# Designing a minibinder against a Methanothrix RelE/StbE toxin

The target is an addiction module toxin of the RelE/StbE family from Methanothrix. Its site spans helices and a neighbouring strand, where hydrophobic side chains lie among charged ones.

Target sequence: MRCIYYRVPEFDRQFIKLTRKNKALKDRFINKIDQILINPDMGEPKSHRLKGVRAVHVDPFVIAYTIIDDCIVFLYLGHHNEAYGKTEEILQKDRTIELLKEINLLYDYL

Starting binder, 86 residues: NQLEELKKVAKEIMDKDEPITKEELMLVYNMAKAVEVESDEEQNDLERHLMLFSIYIAGDPEVQKVVAELFKFKEEKWEKVKAAMQ

Predicted complex (target, then binder):
Amino acid sequence: MRCIYYRVPEFDRQFIKLTRKNKALKDRFINKIDQILINPDMGEPKSHRLKGVRAVHVDPFVIAYTIIDDCIVFLYLGHHNEAYGKTEEILQKDRTIELLKEINLLYDYL
Amino acid sequence: NQLEELKKVAKEIMDKDEPITKEELMLVYNMAKAVEVESDEEQNDLERHLMLFSIYIAGDPEVQKVVAELFKFKEEKWEKVKAAMQ
């Protein structure tokens, strides 16, 4: 089965912002992202308002993502103090809801 | 093989940690288009390395405009896929 990878614009903006002028952190994020791509189940599953979200730590930061039919969708990257609230906000955006819905529909028809 | 050469070139570009040139970006793009995979495992490996590359280079100031145009193009293609699924 073919695995497809997605990321929302908020994830990219945070990656750029946090790693600008910080090569060491950039490498740490890239290495952890690679680990997630290889083993998506490694992230800690979240519950309640973040049910379906998984998180991996690159202290003091968190990478938040979800898995839909073996597709990985990166949602947010940010400091642990704010990352879960931001991820919840991102999940409520119409653009995010439509993306996740279309991934499900694509796999159901294929 | 083509996939291993692509991974090598992409890694060399990322390891330099210098602003990516237009020539380097087009080289990786054209190499990626030319790769012929023989299995789902190889396709996943290709897409994984391209994903890492695209995240890595998105932070380069000279690349940000190009990446934004590619995301816009990818989003437009996604809309076409959705329409074909109706």

All structures are computed, and each outcome reflects how a prediction rates the interface, not a measurement.

The starting binder docks mainly through helix 3. Its Met51, Leu52 and Ile55 cover a patch that includes the target's Tyr5, Phe15, Ile30, Ile33 and Leu37, with polar contacts on either side. Each variant is made from, and compared with, the best design so far, the current lead.

## M51K, I55L, E75D and M85L

This variant is a far poorer predicted binder, and it cannot be placed reliably on the target. M51K puts a positive charge where methionine lay against the target's Tyr5, Arg7 and Phe74, so repulsion from Arg7 is plausible. I55L also reshapes a central side chain, while the helix 4 swaps alter residues with no steady partner.

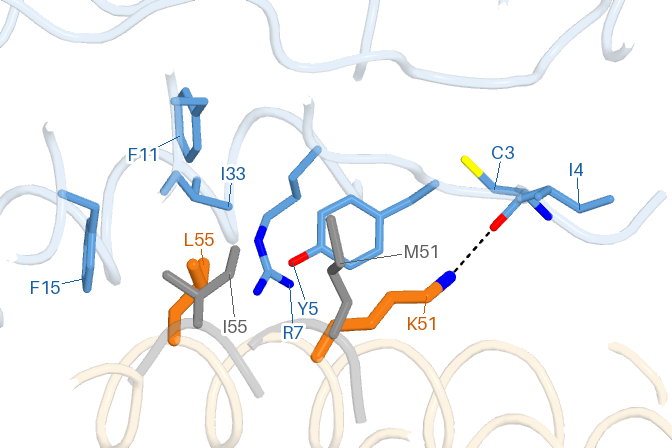
I55L and M51K near target Tyr5, Arg7 and Phe15, with old side chains gray, new ones orange and target residues blue. Throughout, dashed lines are the polar contacts of just the one model drawn; the discussion ignores those that don't recur across predictions.

## E47L, L52Y, S54E and K82Y

Together these swaps are far inferior by the score, leaving no dependable pose. E47L removes the acid that pairs with target Arg2, and S54E replaces a hydrogen-bond partner of target Arg7. Tyrosine may also be too bulky for the place of binder Leu52 against the target's Ile33, Asp34 and Leu37.

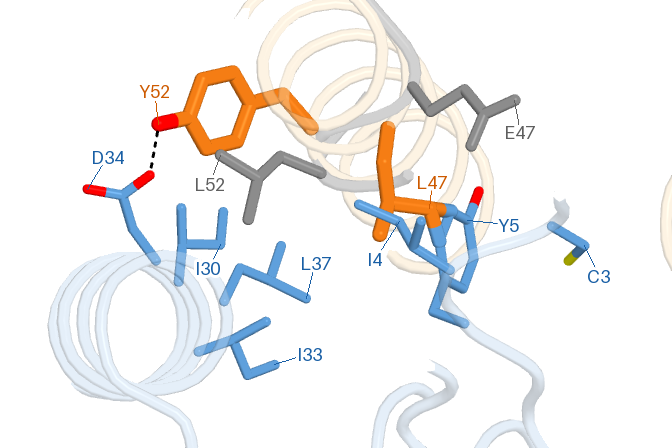
L52Y and E47L beside target Tyr5, Ile33, Asp34 and Leu37.

## N44K and M51E

The pair gives a better predicted binder and becomes the current lead. Binder Glu51 keeps methionine's packing against target Tyr5 and Leu37, gives up Tyr6 and Phe74, and forms a salt bridge with Arg7. N44K loses a hydrogen bond to the backbone of target Cys3, and the pose shifts, shedding some packing near the target's N-terminus. The new charge pair may outweigh these losses, though neither swap is tested alone.

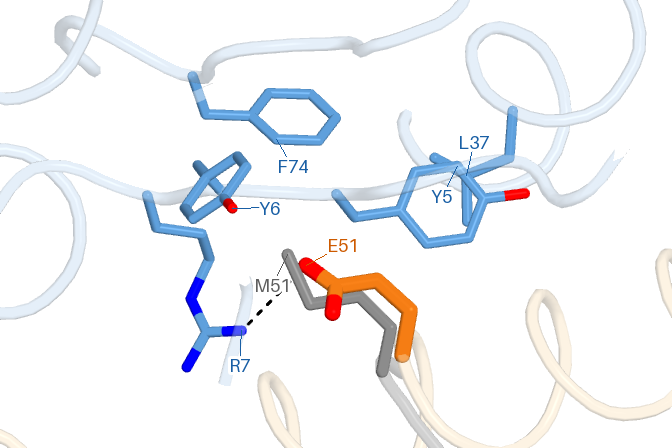
M51E among target Tyr5, Arg7, Leu37 and Phe74.

## Y29K and E51M

This variant is inferior by the score. Binder Met51 regains contact with target Phe74 but cannot form the salt bridge to Arg7. Since position 29, in binder helix 2, has no steady contact before or after, the lost bridge is the likelier cause.

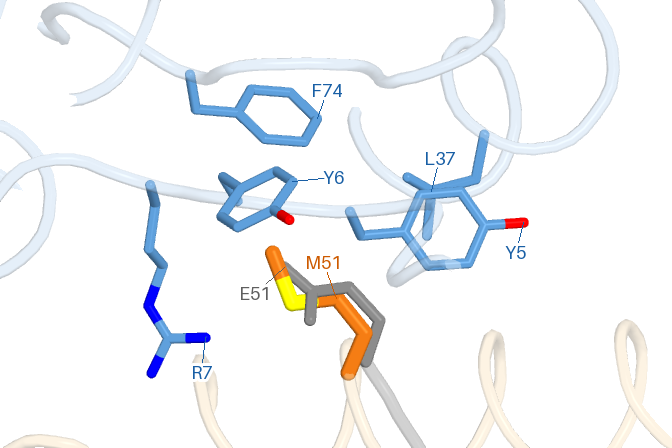
E51M with target Tyr5, Arg7 and Phe74.

## D15S, R48Y, Y56V and A58L

Predicted binding is far poorer, with no trustworthy docking. R48Y removes the charge that pairs with target Asp34, and Y56V removes both a hydrogen-bonding hydroxyl and the ring that lies against target Lys26 and Ile30. The other swaps alter residues that only graze the target.

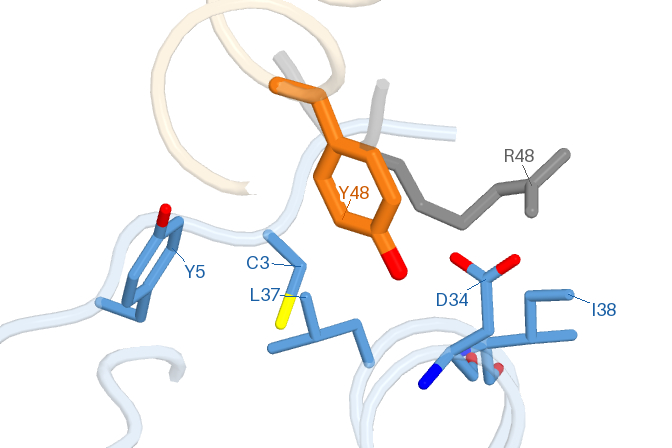
R48Y beside target Asp34, Leu37 and Ile38.

## E47D and E51R

The result is far inferior by the score, and its placement is uncertain. E51R reverses the charge facing target Arg7, probably turning attraction into repulsion. E47D shortens the acid that reaches target Arg2.

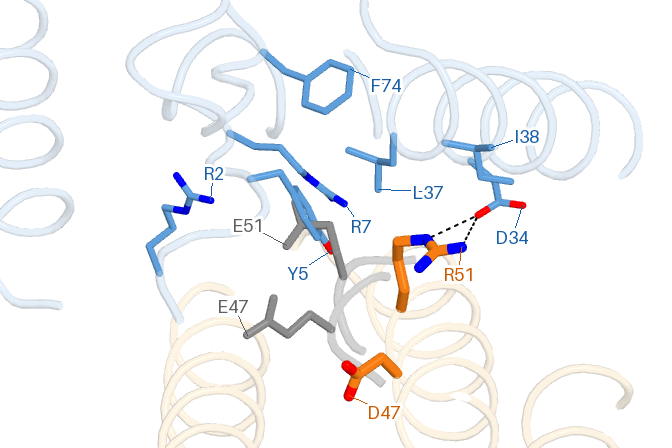
E51R and E47D near target Arg2, Tyr5 and Arg7.

## D17N and I55F

These swaps make a much poorer predicted binder. Binder Phe55 reaches target Phe11 and Phe74 but leaves Ile30. The pose shifts, separating binder Leu52 from target Ile33 and breaking the hydrogen bond from binder Tyr56 to target Lys23. The larger ring may displace its neighbours, although D17N also costs a salt bridge to target Lys26.

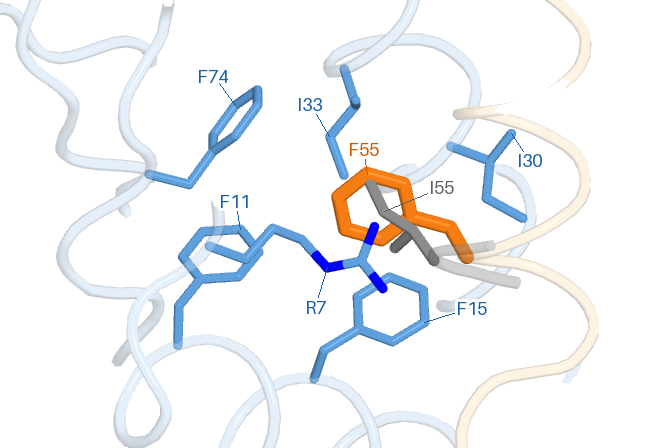
I55F among target Phe11, Phe15, Ile30 and Phe74.

## E51Q, Y56F, K74R and V81A

By the score, this variant is inferior. Binder Gln51 bonds to the backbone of target Tyr5 instead of pairing with Arg7, and binder Phe56 keeps its packing but loses the hydrogen bond to target Lys23. Both swaps roughly preserve shape, which suggests that the polar groups matter.

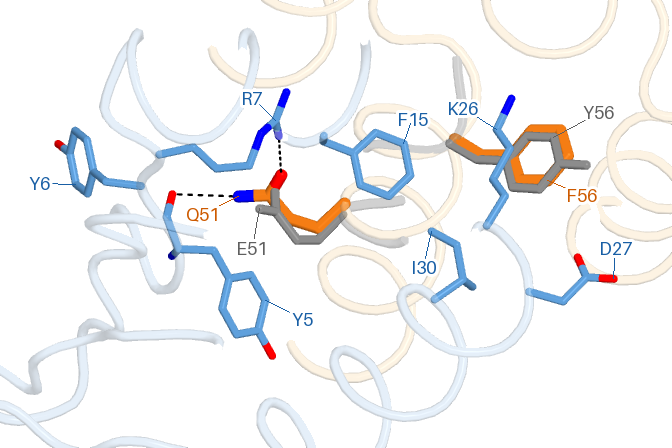
Y56F and E51Q with target Tyr5, Arg7, Lys26 and Ile30.

## Q43N, L52V, A58K and V81F

A far poorer predicted binder results. The binder's shorter Val52 still meets target Asp34 but no longer reaches Ile33 or Leu37. Binder Lys58 gains a salt bridge to target Asp12, yet sits near the like charge of Arg7. Lost hydrophobic cover and repulsion may both contribute.

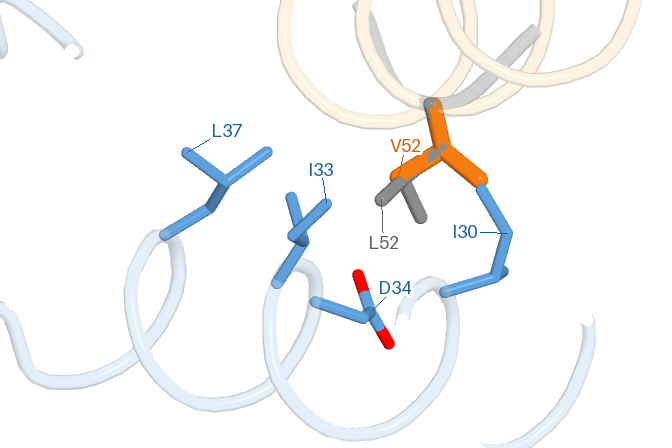
L52V facing target Ile33, Asp34 and Leu37.

## K44V, E51L, A58K and G59L

This set is greatly inferior by the score and yields no reliable complex. E51L removes the acid beside target Arg7 while A58K adds a positive charge nearby. G59L may also strain the loop after binder helix 3.

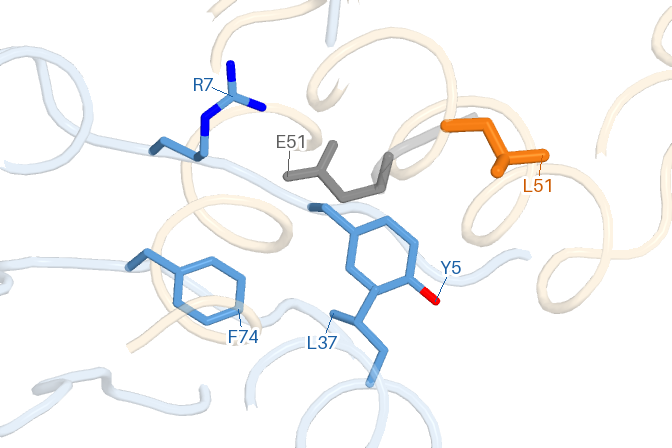
E51L, laid onto the earlier design's pose, near target Tyr5, Arg7 and Leu37.

## Q43L and K74H

This variant is far superior by the score and becomes the current lead. Neither Leu43 in binder helix 3 nor His74 in helix 4 touches the target steadily, and the former lysine only brushed it. Binder Ala58 now packs against target Ile16, but the contacts do not explain so large a gain.

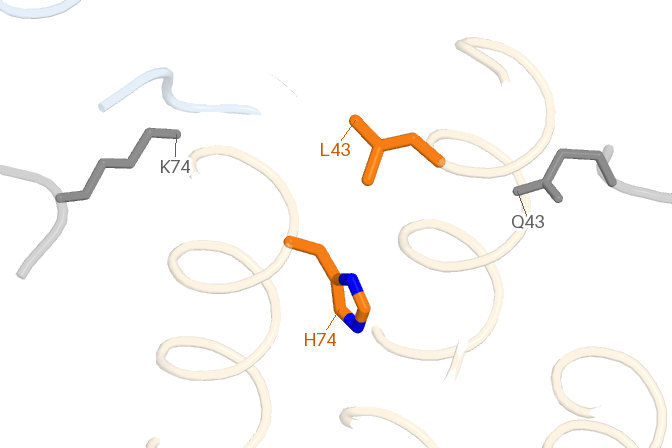
K74H and Q43L, with the old binder laid onto the new pose and no target residue close enough to draw.

## I55Y, A58W, Q64K and E75Y

The combination is a poorer predicted binder. Binder Tyr55 keeps isoleucine's partners, but Trp58 only skims target Ile16, and binder Leu52 loses target Ile33. In helix 4, E75Y forfeits a salt bridge to target Arg2, while Q64K pairs with target Asp12 but brings positive charge close to Arg7. New links from binder Glu47 to target Arg2 and binder Tyr56 to target Asp27 apparently do not compensate.

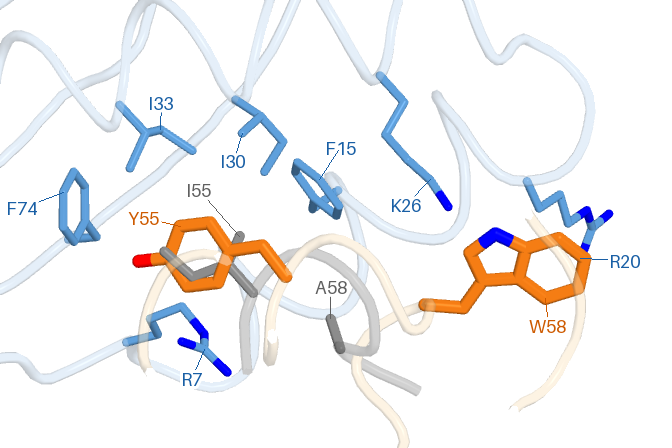
I55Y and A58W near target Arg7, Phe15, Ile30 and Ile33.

## D15K, R48Q, E51M and Q64N

Here the design is far inferior by the score. R48Q reduces the salt bridge with target Asp34 to a hydrogen bond, and E51M removes the one with target Arg7. The pose shifts, carrying binder Met51 onto target Ile30 and Ile33 and parting binder Asp17 from target Lys26. The charge pairs may help hold helix 3 in register.

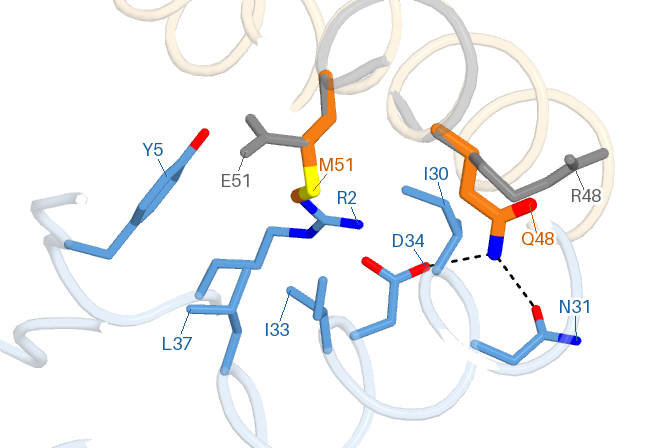
E51M and R48Q, with the old binder laid onto the new pose, near target Ile30, Asn31, Ile33 and Asp34.

## D17Q, E47F, E51L and S54Y

This is a much poorer predicted binder, without a settled pose. D17Q and E51L remove the acids that pair with target Lys26 and Arg7, and S54Y puts a large ring where a small serine bonded to that same arginine.

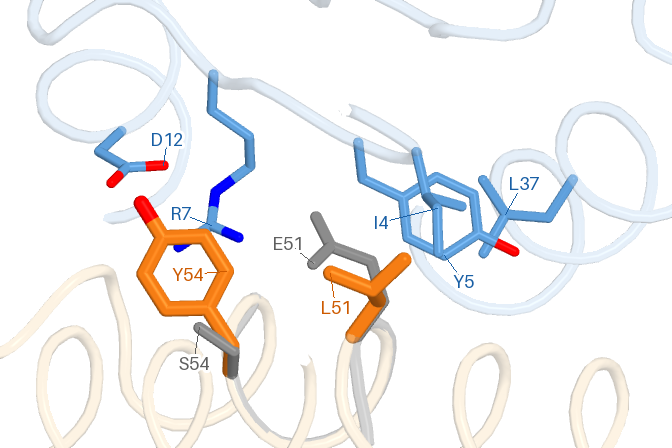
E51L and S54Y, laid onto the earlier design's pose, beside target Tyr5, Arg7 and Asp12.

## R48H and Y56E

The pair is far inferior by the score, and no credible docking emerges. Histidine, shorter and mostly neutral, is unlikely to maintain arginine's bridge to target Asp34. Y56E removes the aromatic surface covering target Lys26 and Ile30.

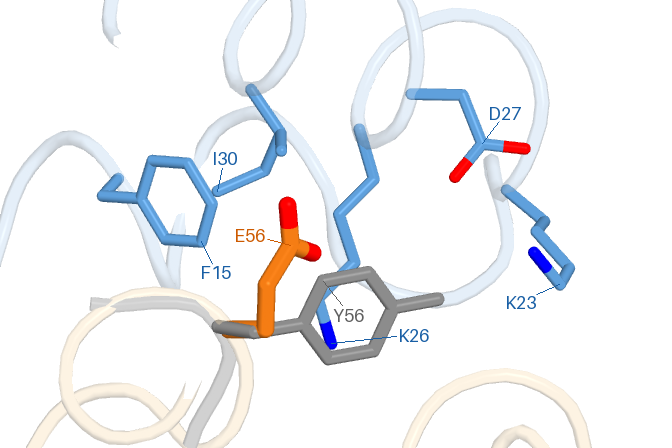
Y56E, laid onto the earlier design's pose, near target Lys23, Lys26 and Ile30.

## A10M, D15E, E51M and E75N

This variant is about level by the score, so the current lead stays. Binder Met51 trades the salt bridge with target Arg7 for broader packing that includes Tyr6 and Phe74, and binder Asn75 holds target Arg2 by a hydrogen bond in place of a charge pair. In this setting, packing seems able to stand in for the bridge at position 51.

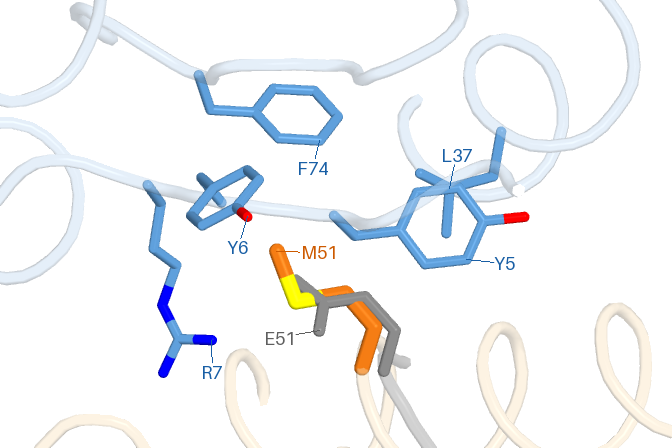
E51M against target Tyr5, Tyr6, Arg7 and Phe74.

## A10I, Y29R, E42T and D45E

These swaps yield a better predicted binder and are carried forward. None of the changed residues, in binder helices 1 to 3, contacts the target steadily. Hydrogen bonds appear from the backbone of binder Met14 to target Lys23 and from binder Gln64 to target Arg7, so the effect is presumably indirect.

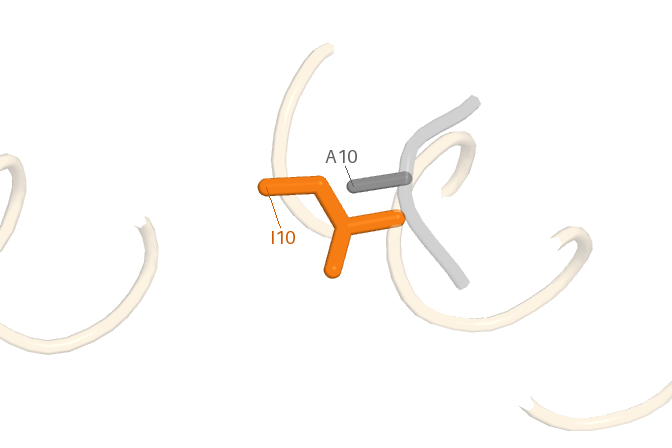
A10I, with no target residue close enough to draw.

## What the predictions favor

The best design carries A10I, Y29R, E42T, Q43L, N44K, D45E, M51E and K74H. It is a far better predicted binder than the start, with a confidently modelled interface.

Final sequence: NQLEELKKVIKEIMDKDEPITKEELMLVRNMAKAVEVESDETLKELERHLELFSIYIAGDPEVQKVVAELFKFHEEKWEKVKAAMQ

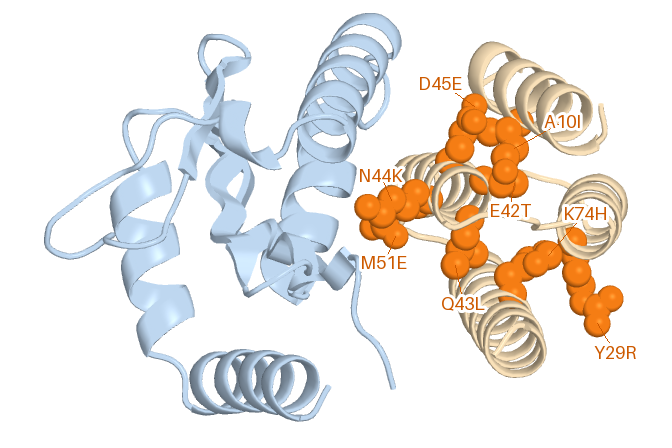
The final complex, with the target pale blue, the binder pale orange and side chains that differ from the start as orange spheres.

The predictions favor a helix with a hydrophobic centre and complementary polar edges. Binder Leu52 and Ile55 supply medium-sized aliphatic cover for target Phe15, Ile30, Ile33 and Leu37. Around them, the binder's Arg48, Glu51, Asp17 and Glu75 pair with the target's Asp34, Arg7, Lys26 and Arg2, respectively, though methionine at 51 and asparagine at 75 are tolerated in one combination. Binder Tyr56 offers both a ring and a hydrogen bond to target Lys23, while the small Ser54 and Ala58 fit against target Arg7 and Ile16.

Variants fare worse when they bring positive charge near target Arg7, resize binder positions 52 or 55, enlarge 54 or 58, or replace Arg48 or Tyr56. Swaps away from the interface can also improve predicted binding. Because every variant combines swaps, each of these preferences remains an inference.